# Design review: a nanobody against an Epibacterium RidA family protein

The target is a RidA family protein from an unclassified Epibacterium.

Target sequence: MKIVRHPKGSEFEKEIGYARLVTADRWIFVSGTTGYNYATMEIEPEVEKQAGQCLENIGSALASVGASLQDVVRINYYLKHAEDFPACWPILSKTFGAHPPAATMIEASLAVPDMLIEIEVTALQPDS

Starting nanobody, numbered sequentially along the chain: EVQLVESGGGLVQAGGSLRLSCVASGITGGLFFMAWYRQPPGNERDWVATIYFDIIAYADSVKGRFTVSRDNAKNTLYLQMNSLEPEDTATYYCWDGVRQIWGQGTLVTVSS

Modelled complex:
């Protein structure tokens, strides 16, 4: 089994033992992903817009290893407020409706006060 | 009890460099969501740079000239400022995004 960690040799990887994304053969593990725009570090106040930004950020990470959101087989939703989850359903249905992953949703305090949702995925790369 | 204290500001000529430090005291955890802001004289506070885990982002006006970094062993955030311009004159503030606290600020004056 070939395991590759991305990005390789990051300073934060050395500091706390962390990688943005790990591949193990066809398996792709993406670290918990926020609703921040990572180019500007801005975050929308609405949970459904944060969910959309999470999915964009995850899509970019998956694309870096030749995969897409259609390859997601497992997803975890971490909501600051469980009652916010239905506001996310339209974007989740649009994104995953044709290829639904196994899913978990929980309510949890998130690391940053402005965050309303964090998303974690596992993907399985298509056979080449 | 939790405090952020900036230092390293001062007077510098255009084209020069400064390194700002922000020491976090009263904190037992590491620094993983930190930012620099600046307030030019008579203006609003503007975002400069953020570090969030491995993610580092800069305002367009400072890209390529400024570098943010941290040393969690010292609970310290840094801002290396190179190729300084008069427009960089401002009070620079450290911000902790997790605890939502600000430092007192350190003044940077860039003379032409």

Every structure and outcome here is predicted, and none rests on a binding measurement.

## Round 1: F33L and I55V

Two binder side chains shrink: F33 in CDR1, which rests against the target's Y36, M41 and V112, and I55 in CDR2, which meets target Y38. The variant ranks worse than its parent, the starting design, and cannot be placed reliably on the target. Lost hydrophobic surface is a plausible cause, at either position.

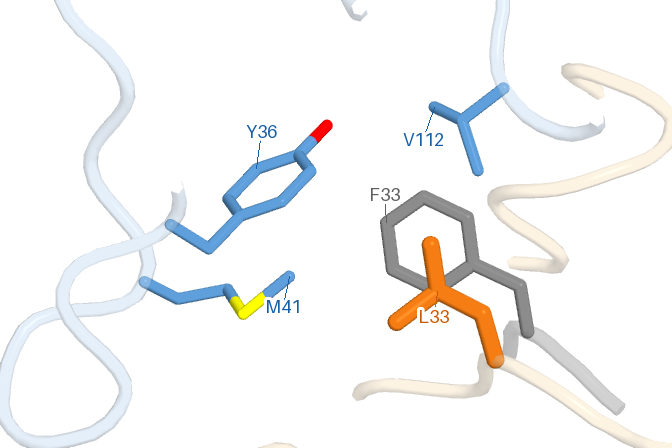
F33L near target Y36, M41 and V112, with the old side chain in gray, the new one in orange and target residues in blue. Dashes in these pictures mark polar contacts in a single prediction; the text goes by what most predictions agree on, which may be fewer bonds.

## Round 2: F32D, D54Y and I55V

Binder F32 in CDR1 touches target A111. In CDR2, D54 grazes the target's S10, F12 and Y18, while I55 leans on Y38. With these edits, the modelled interaction gets much weaker, and no dependable pose emerges. Putting a charge beside nonpolar A111 may be costly, though the edits cannot be separated.

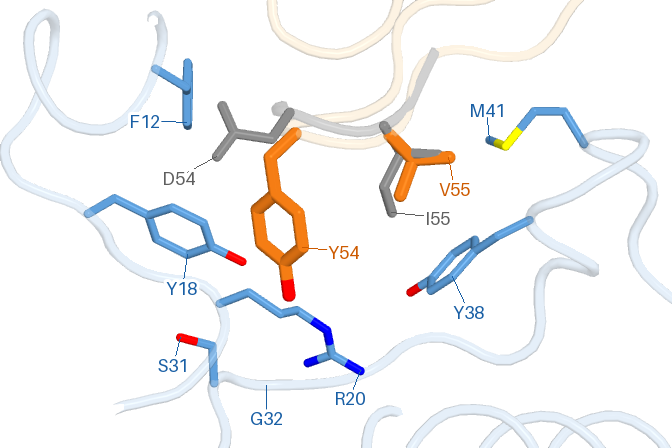
D54Y and I55V laid onto the parent's pose, near target F12, Y18, R20 and Y38.

## Round 3: I55E

This edit puts a carboxylate where binder I55 lies against the ring of target Y38. It comes out behind in the prediction. The new contacts are uncertain, but glutamate probably makes a poorer partner for that ring than a hydrophobic side chain does.

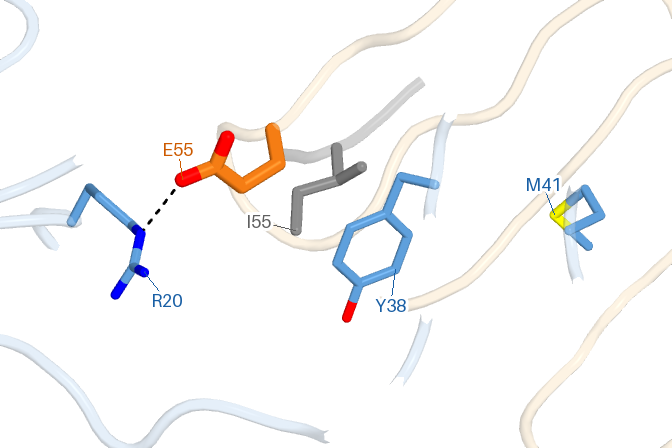
I55E beside target R20, Y38 and M41.

## Round 4: T50L, Y52W and G97V

All three binder residues grow. In CDR2, T50 contacts target M41 and Y52 contacts T34 and M41; in CDR3, G97 only brushes target V112 and P113. The combination ranks worse and leaves the binding geometry unresolved. Crowding is one possible reason.

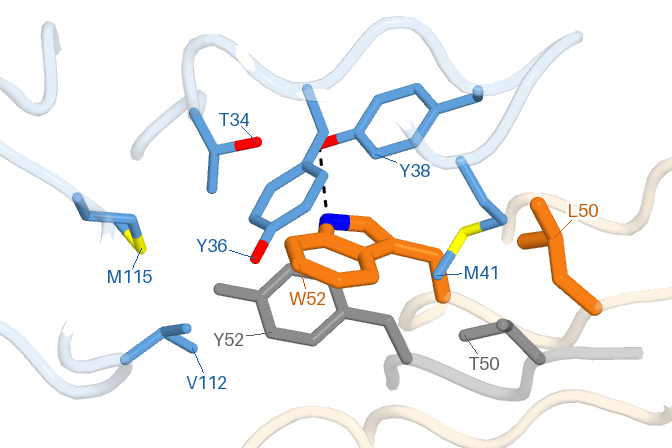
Y52W and T50L among target T34, Y36, Y38 and M41.

## Round 5: Y52D, Y58Q and Q100K

The binder's Y52 sits against target T34 and M41, its Y58 skims target A39, and its CDR3 residue Q100 meets target P113. The modelled interaction gets weaker, with no trustworthy placement. Trading an interface ring for a charge at position 52 is a reasonable suspect, although the other edits may contribute.

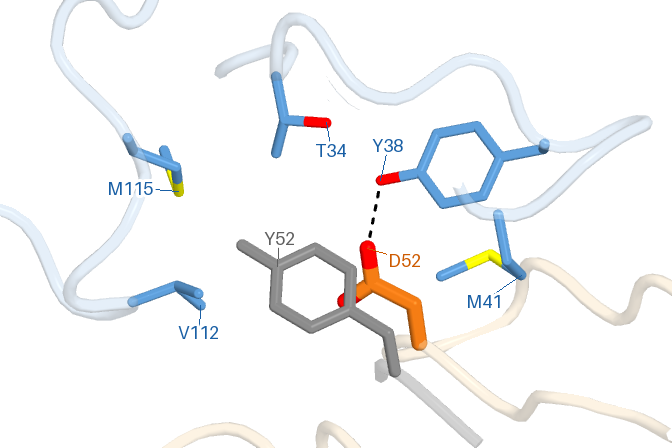
Y52D near target T34, Y38, M41 and V112.

## Round 6: Y52F

Binder Y52, next to target T34 and M41, keeps its ring and loses its hydroxyl. This design ranks better and becomes the parent. F52 retains both contacts and also reaches target Y36 and Y38, while binder Q100 lets go of target P113. The largely hydrophobic patch seems to suit a plain ring, which can settle in without burying a polar group.

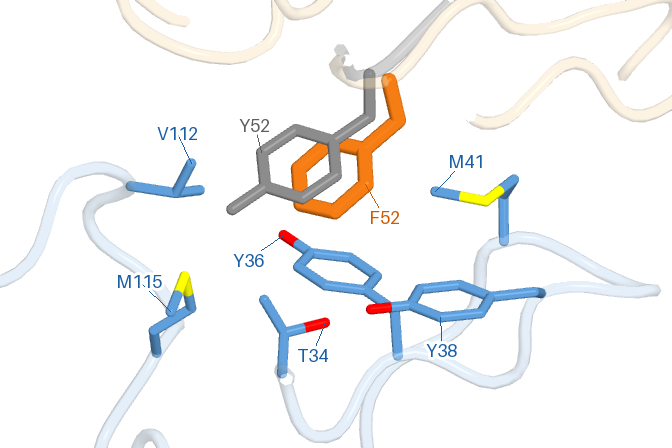
Y52F among target T34, Y36, Y38, M41 and V112.

## Round 7: F52G, F53I and D54S

Three consecutive CDR2 residues change. F52 lies among target T34, Y36, Y38 and M41, F53 touches target F12, and D54 meets target F12 and Y18, close to the like charge of E13. The variant comes out far behind in the prediction, and its pose is unreliable. Removing the ring at 52 and loosening the backbone with glycine probably outweighs any relief of charge repulsion, but no edit is tested alone.

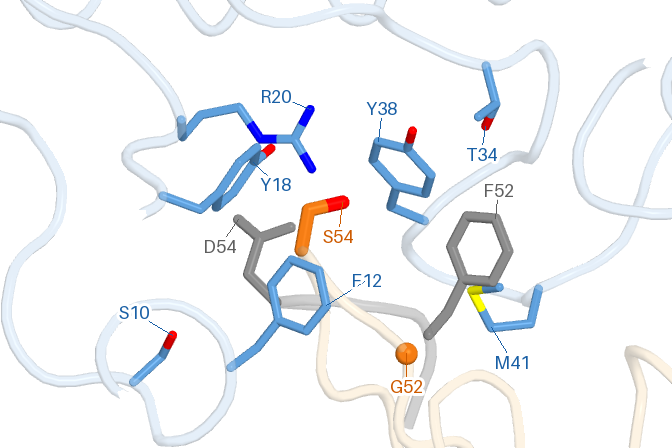
D54S and F52G laid onto the parent's pose, near target F12, Y18, T34, Y38 and M41.

## Round 8: D54E and I55Y

Binder D54, beside target F12, Y18 and E13, lengthens by one methylene, and binder I55, against target Y38, turns aromatic. The modelled interaction gets stronger, and both edits join F52 in the parent.

E54 now lies along target K8, E13 and Y18, with a hydrogen bond to Y18 and a salt bridge to R20, although E13's negative charge remains close. Y55 keeps the contact with target Y38, adds K8 and hydrogen-bonds to R20. Elsewhere, binder F52 gains target V112, and binder A57 gains target M41. The longer acid apparently reaches the arginine, while tyrosine offers both a broad face and a polar tip. The gain belongs to the pair.

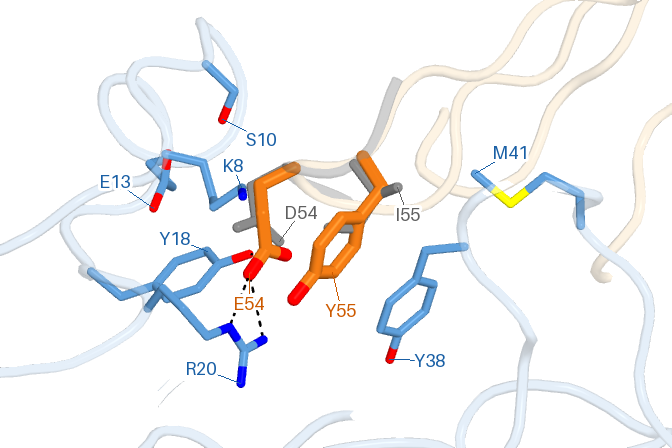
D54E and I55Y near target K8, E13, Y18, R20 and Y38.

## Round 9: F33W, T50R and A57S

In the parent, F33 contacts target Y36 and V112, while T50 and A57 both rest on target M41. The edited design ranks far worse and yields no credible pose. A larger ring at 33 and a long, charged side chain at 50 may both fit poorly on this nonpolar surface.

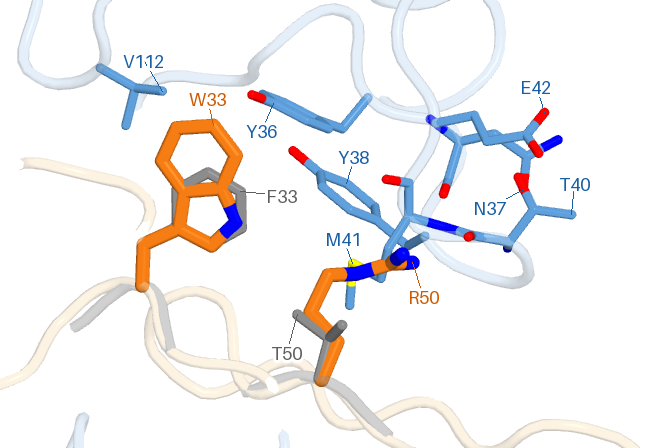
F33W and T50R laid onto the parent's pose, near target Y36, Y38, M41 and V112.

## Round 10: F33L and A57T

Binder F33 gives up the ring that meets target Y36 and V112, and binder A57, on target M41, gains a branch and a hydroxyl. In the prediction, the pair comes out far behind. L33 holds V112 but loses Y36, T57 still touches M41, and binder E54 loses its salt bridge to target R20. Leucine may be too small to span the patch, consistent with round 1, though neither round isolates F33L.

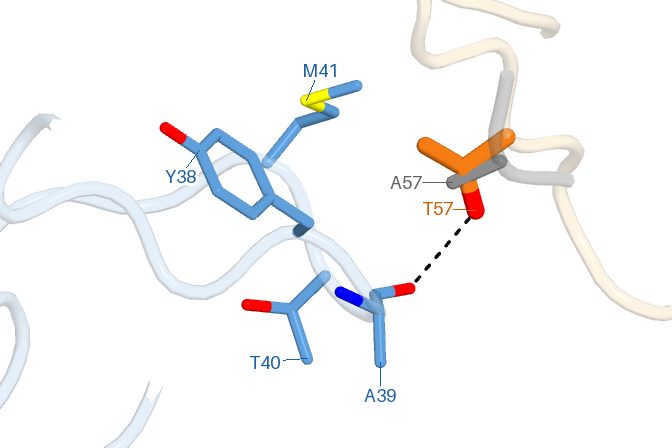
A57T beside target Y38, A39, T40 and M41.

## Round 11: Y55R

Arginine replaces binder Y55, which lies against target K8 and Y38 and hydrogen-bonds to R20. The modelled interaction gets much weaker, and the new contacts cannot be assigned. The likely problem is a positive charge brought close to K8 and R20, together with the loss of the ring.

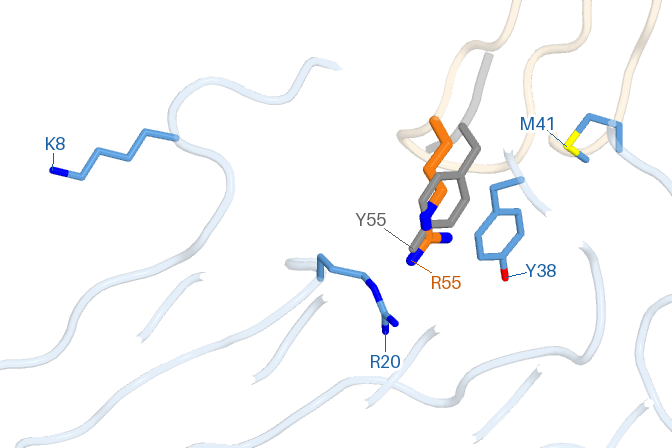
Y55R near target K8, R20, Y38 and M41.

## Round 12: V98E

Binder V98 in CDR3 makes only glancing contact with target A111 and P113. Glutamate here ranks far worse, and the complex has no well-defined arrangement. Such light contacts do not explain so large a loss; a charge near nonpolar surface or a change in loop shape might.

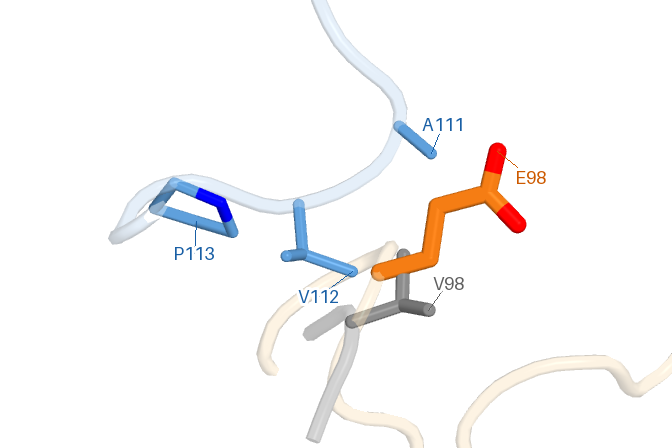
V98E near target A111, V112 and P113.

## Round 13: E54D and Y55E

Binder E54 bonds to target Y18 and R20, and binder Y55 engages target K8, Y38 and R20. Shortening the first and making the second acidic comes out behind in the prediction. D54 keeps the hydrogen bond to Y18 and touches target F12, E55 stays against Y38 and forms a salt bridge with K8, and binder F53 gains target V112. Neither edited residue bonds to R20, however, which suggests that the new contacts do not compensate for that loss.

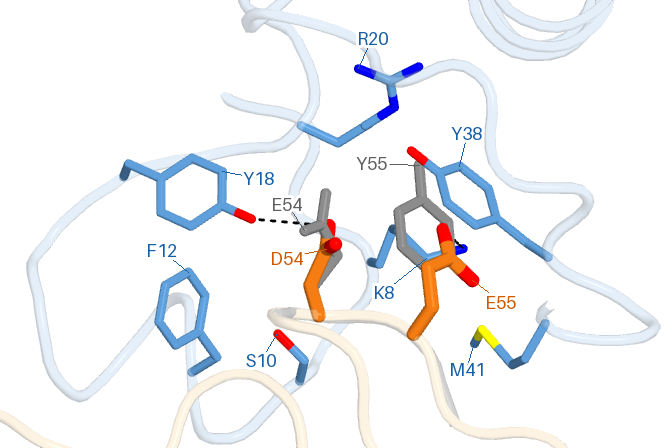
E54D and Y55E near target K8, F12, Y18, R20 and Y38.

## Round 14: F53L

Binder F53, which rests on target F12, changes from aromatic to aliphatic. The design ranks about level with the parent, and the edit is not carried forward. L53 makes the same contact, so hydrophobic surface may be enough here without a ring.

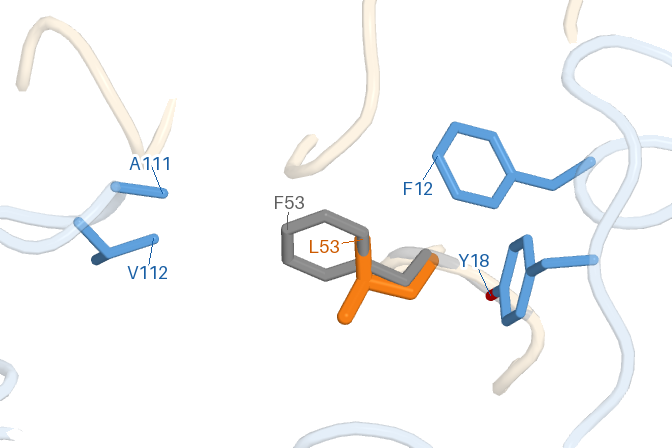
F53L near target F12, Y18, A111 and V112.

## Round 15: T50D and F52L

Binder T50 touches target M41, and binder F52 spans target T34, Y36, Y38, M41 and V112. With both replaced, the modelled interaction gets weaker. D50 stays on M41, L52 loses T34 and V112, and a salt bridge between binder framework residue R70 and target E15 disappears. Leucine probably fills the site less completely, and a carboxylate against methionine may add to the cost.

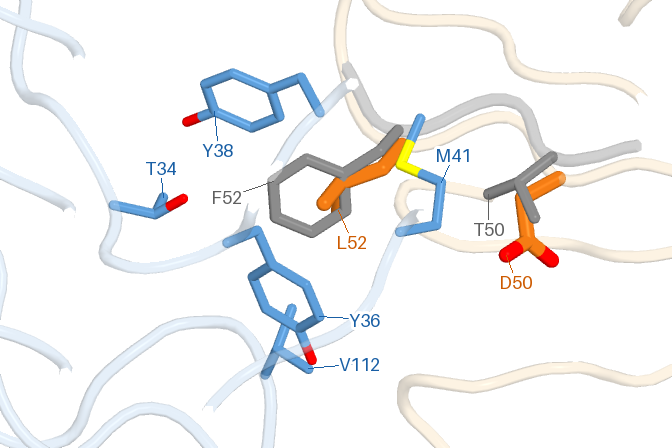
F52L and T50D among target T34, Y36, Y38, M41 and V112.

## Round 16: G30L, M34L and I56T

The binder's CDR1 residues G30 and M34 have no consistent contact with the target, and I56 in CDR2 only grazes target M41. The variant comes out ahead in the prediction, and all three edits pass into the parent. L30 now nestles against F12 and I16 on a target helix, L34 stays out of contact, and T56 brushes target Y38 and M41. The new hydrophobic contact at 30 is the most visible explanation, but the other edits could help by shaping the loops.

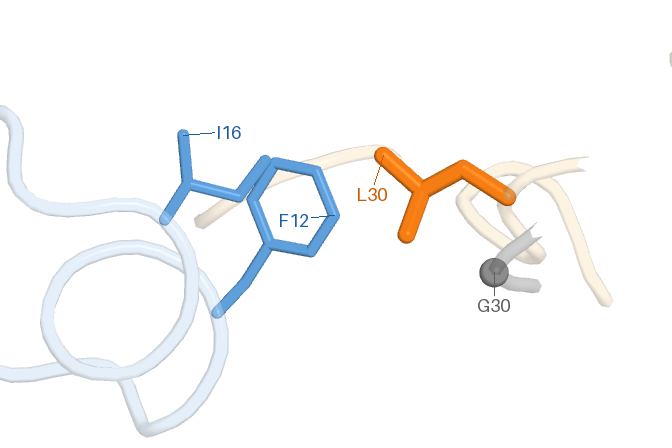
G30L beside target F12 and I16.

## Round 17: L30Y and T50N

Binder L30 covers target F12 and I16, and binder T50 sits on target M41. Changing both ranks far worse, so the parent stands. Y30 keeps those helix contacts and adds target E15, with a hydrogen bond, while binder N72 loses its own contact and hydrogen bond there. N50 still meets M41, which binder F33 gains and binder A57 loses. Tyrosine may displace N72 from its partner, and the more polar asparagine may unsettle the residues around M41.

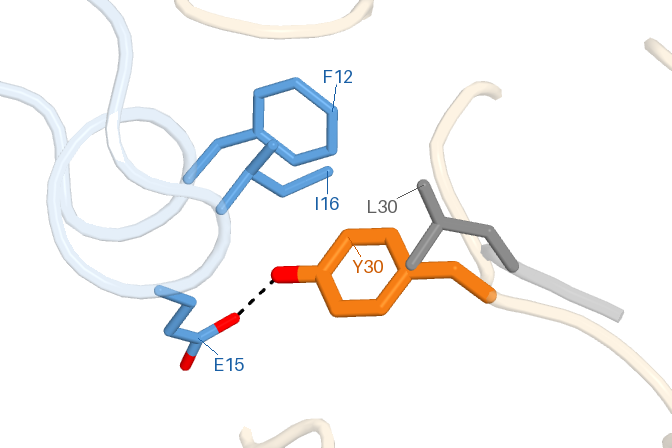
L30Y beside target F12, E15 and I16.

## The design with G30L, M34L, Y52F, D54E, I55Y and I56T

The best design overall comes from round 16 and also carries the edits of rounds 6 and 8. It ranks far better than the starting nanobody, and its interface is predicted with confidence.

Final sequence: EVQLVESGGGLVQAGGSLRLSCVASGITGLLFFLAWYRQPPGNERDWVATIFFEYTAYADSVKGRFTVSRDNAKNTLYLQMNSLEPEDTATYYCWDGVRQIWGQGTLVTVSS

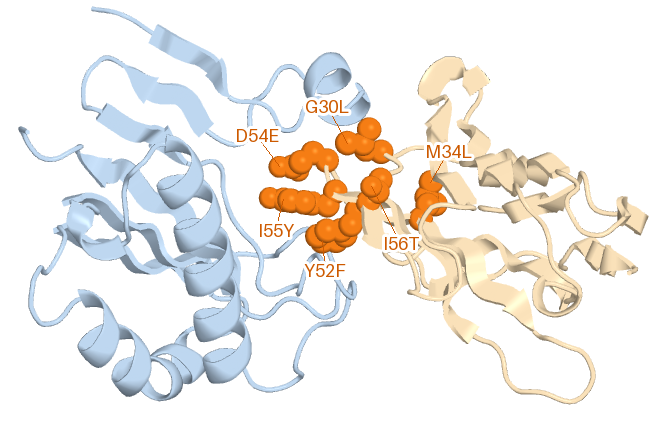
The whole final complex, with the target in pale blue, the binder in pale orange and the side chains that differ from the start as orange spheres.

## What this target wants from a binder

The predictions favor hydrophobic cover over the target's Y36, Y38, M41 and V112. Phenylalanine at binder position 52 has the clearest support, since Y52F improves the ranking alone. Binder F33, framework W47 and the small, uncharged T50 and A57 complete that surface.

Near target K8, Y18 and R20, the favored pairing is glutamate at 54 with tyrosine at 55, both bonded to R20. On the target helix, the models favor leucine at 30 against F12 and I16, although it arrives with other edits, and accept phenylalanine or leucine at 53. Binder F32 and R70 also touch F12, and binder N72 hydrogen-bonds to target E15.

Single edits argue against glutamate or arginine at 55 and glutamate at 98. Combined edits suggest, less firmly, avoiding charge at 32, 50 or 52, a smaller or larger side chain at 33 or 52, and tyrosine at 30. A new hydrogen bond or salt bridge is no guarantee of stronger predicted binding when existing bonds to target R20 or E15 are given up in exchange.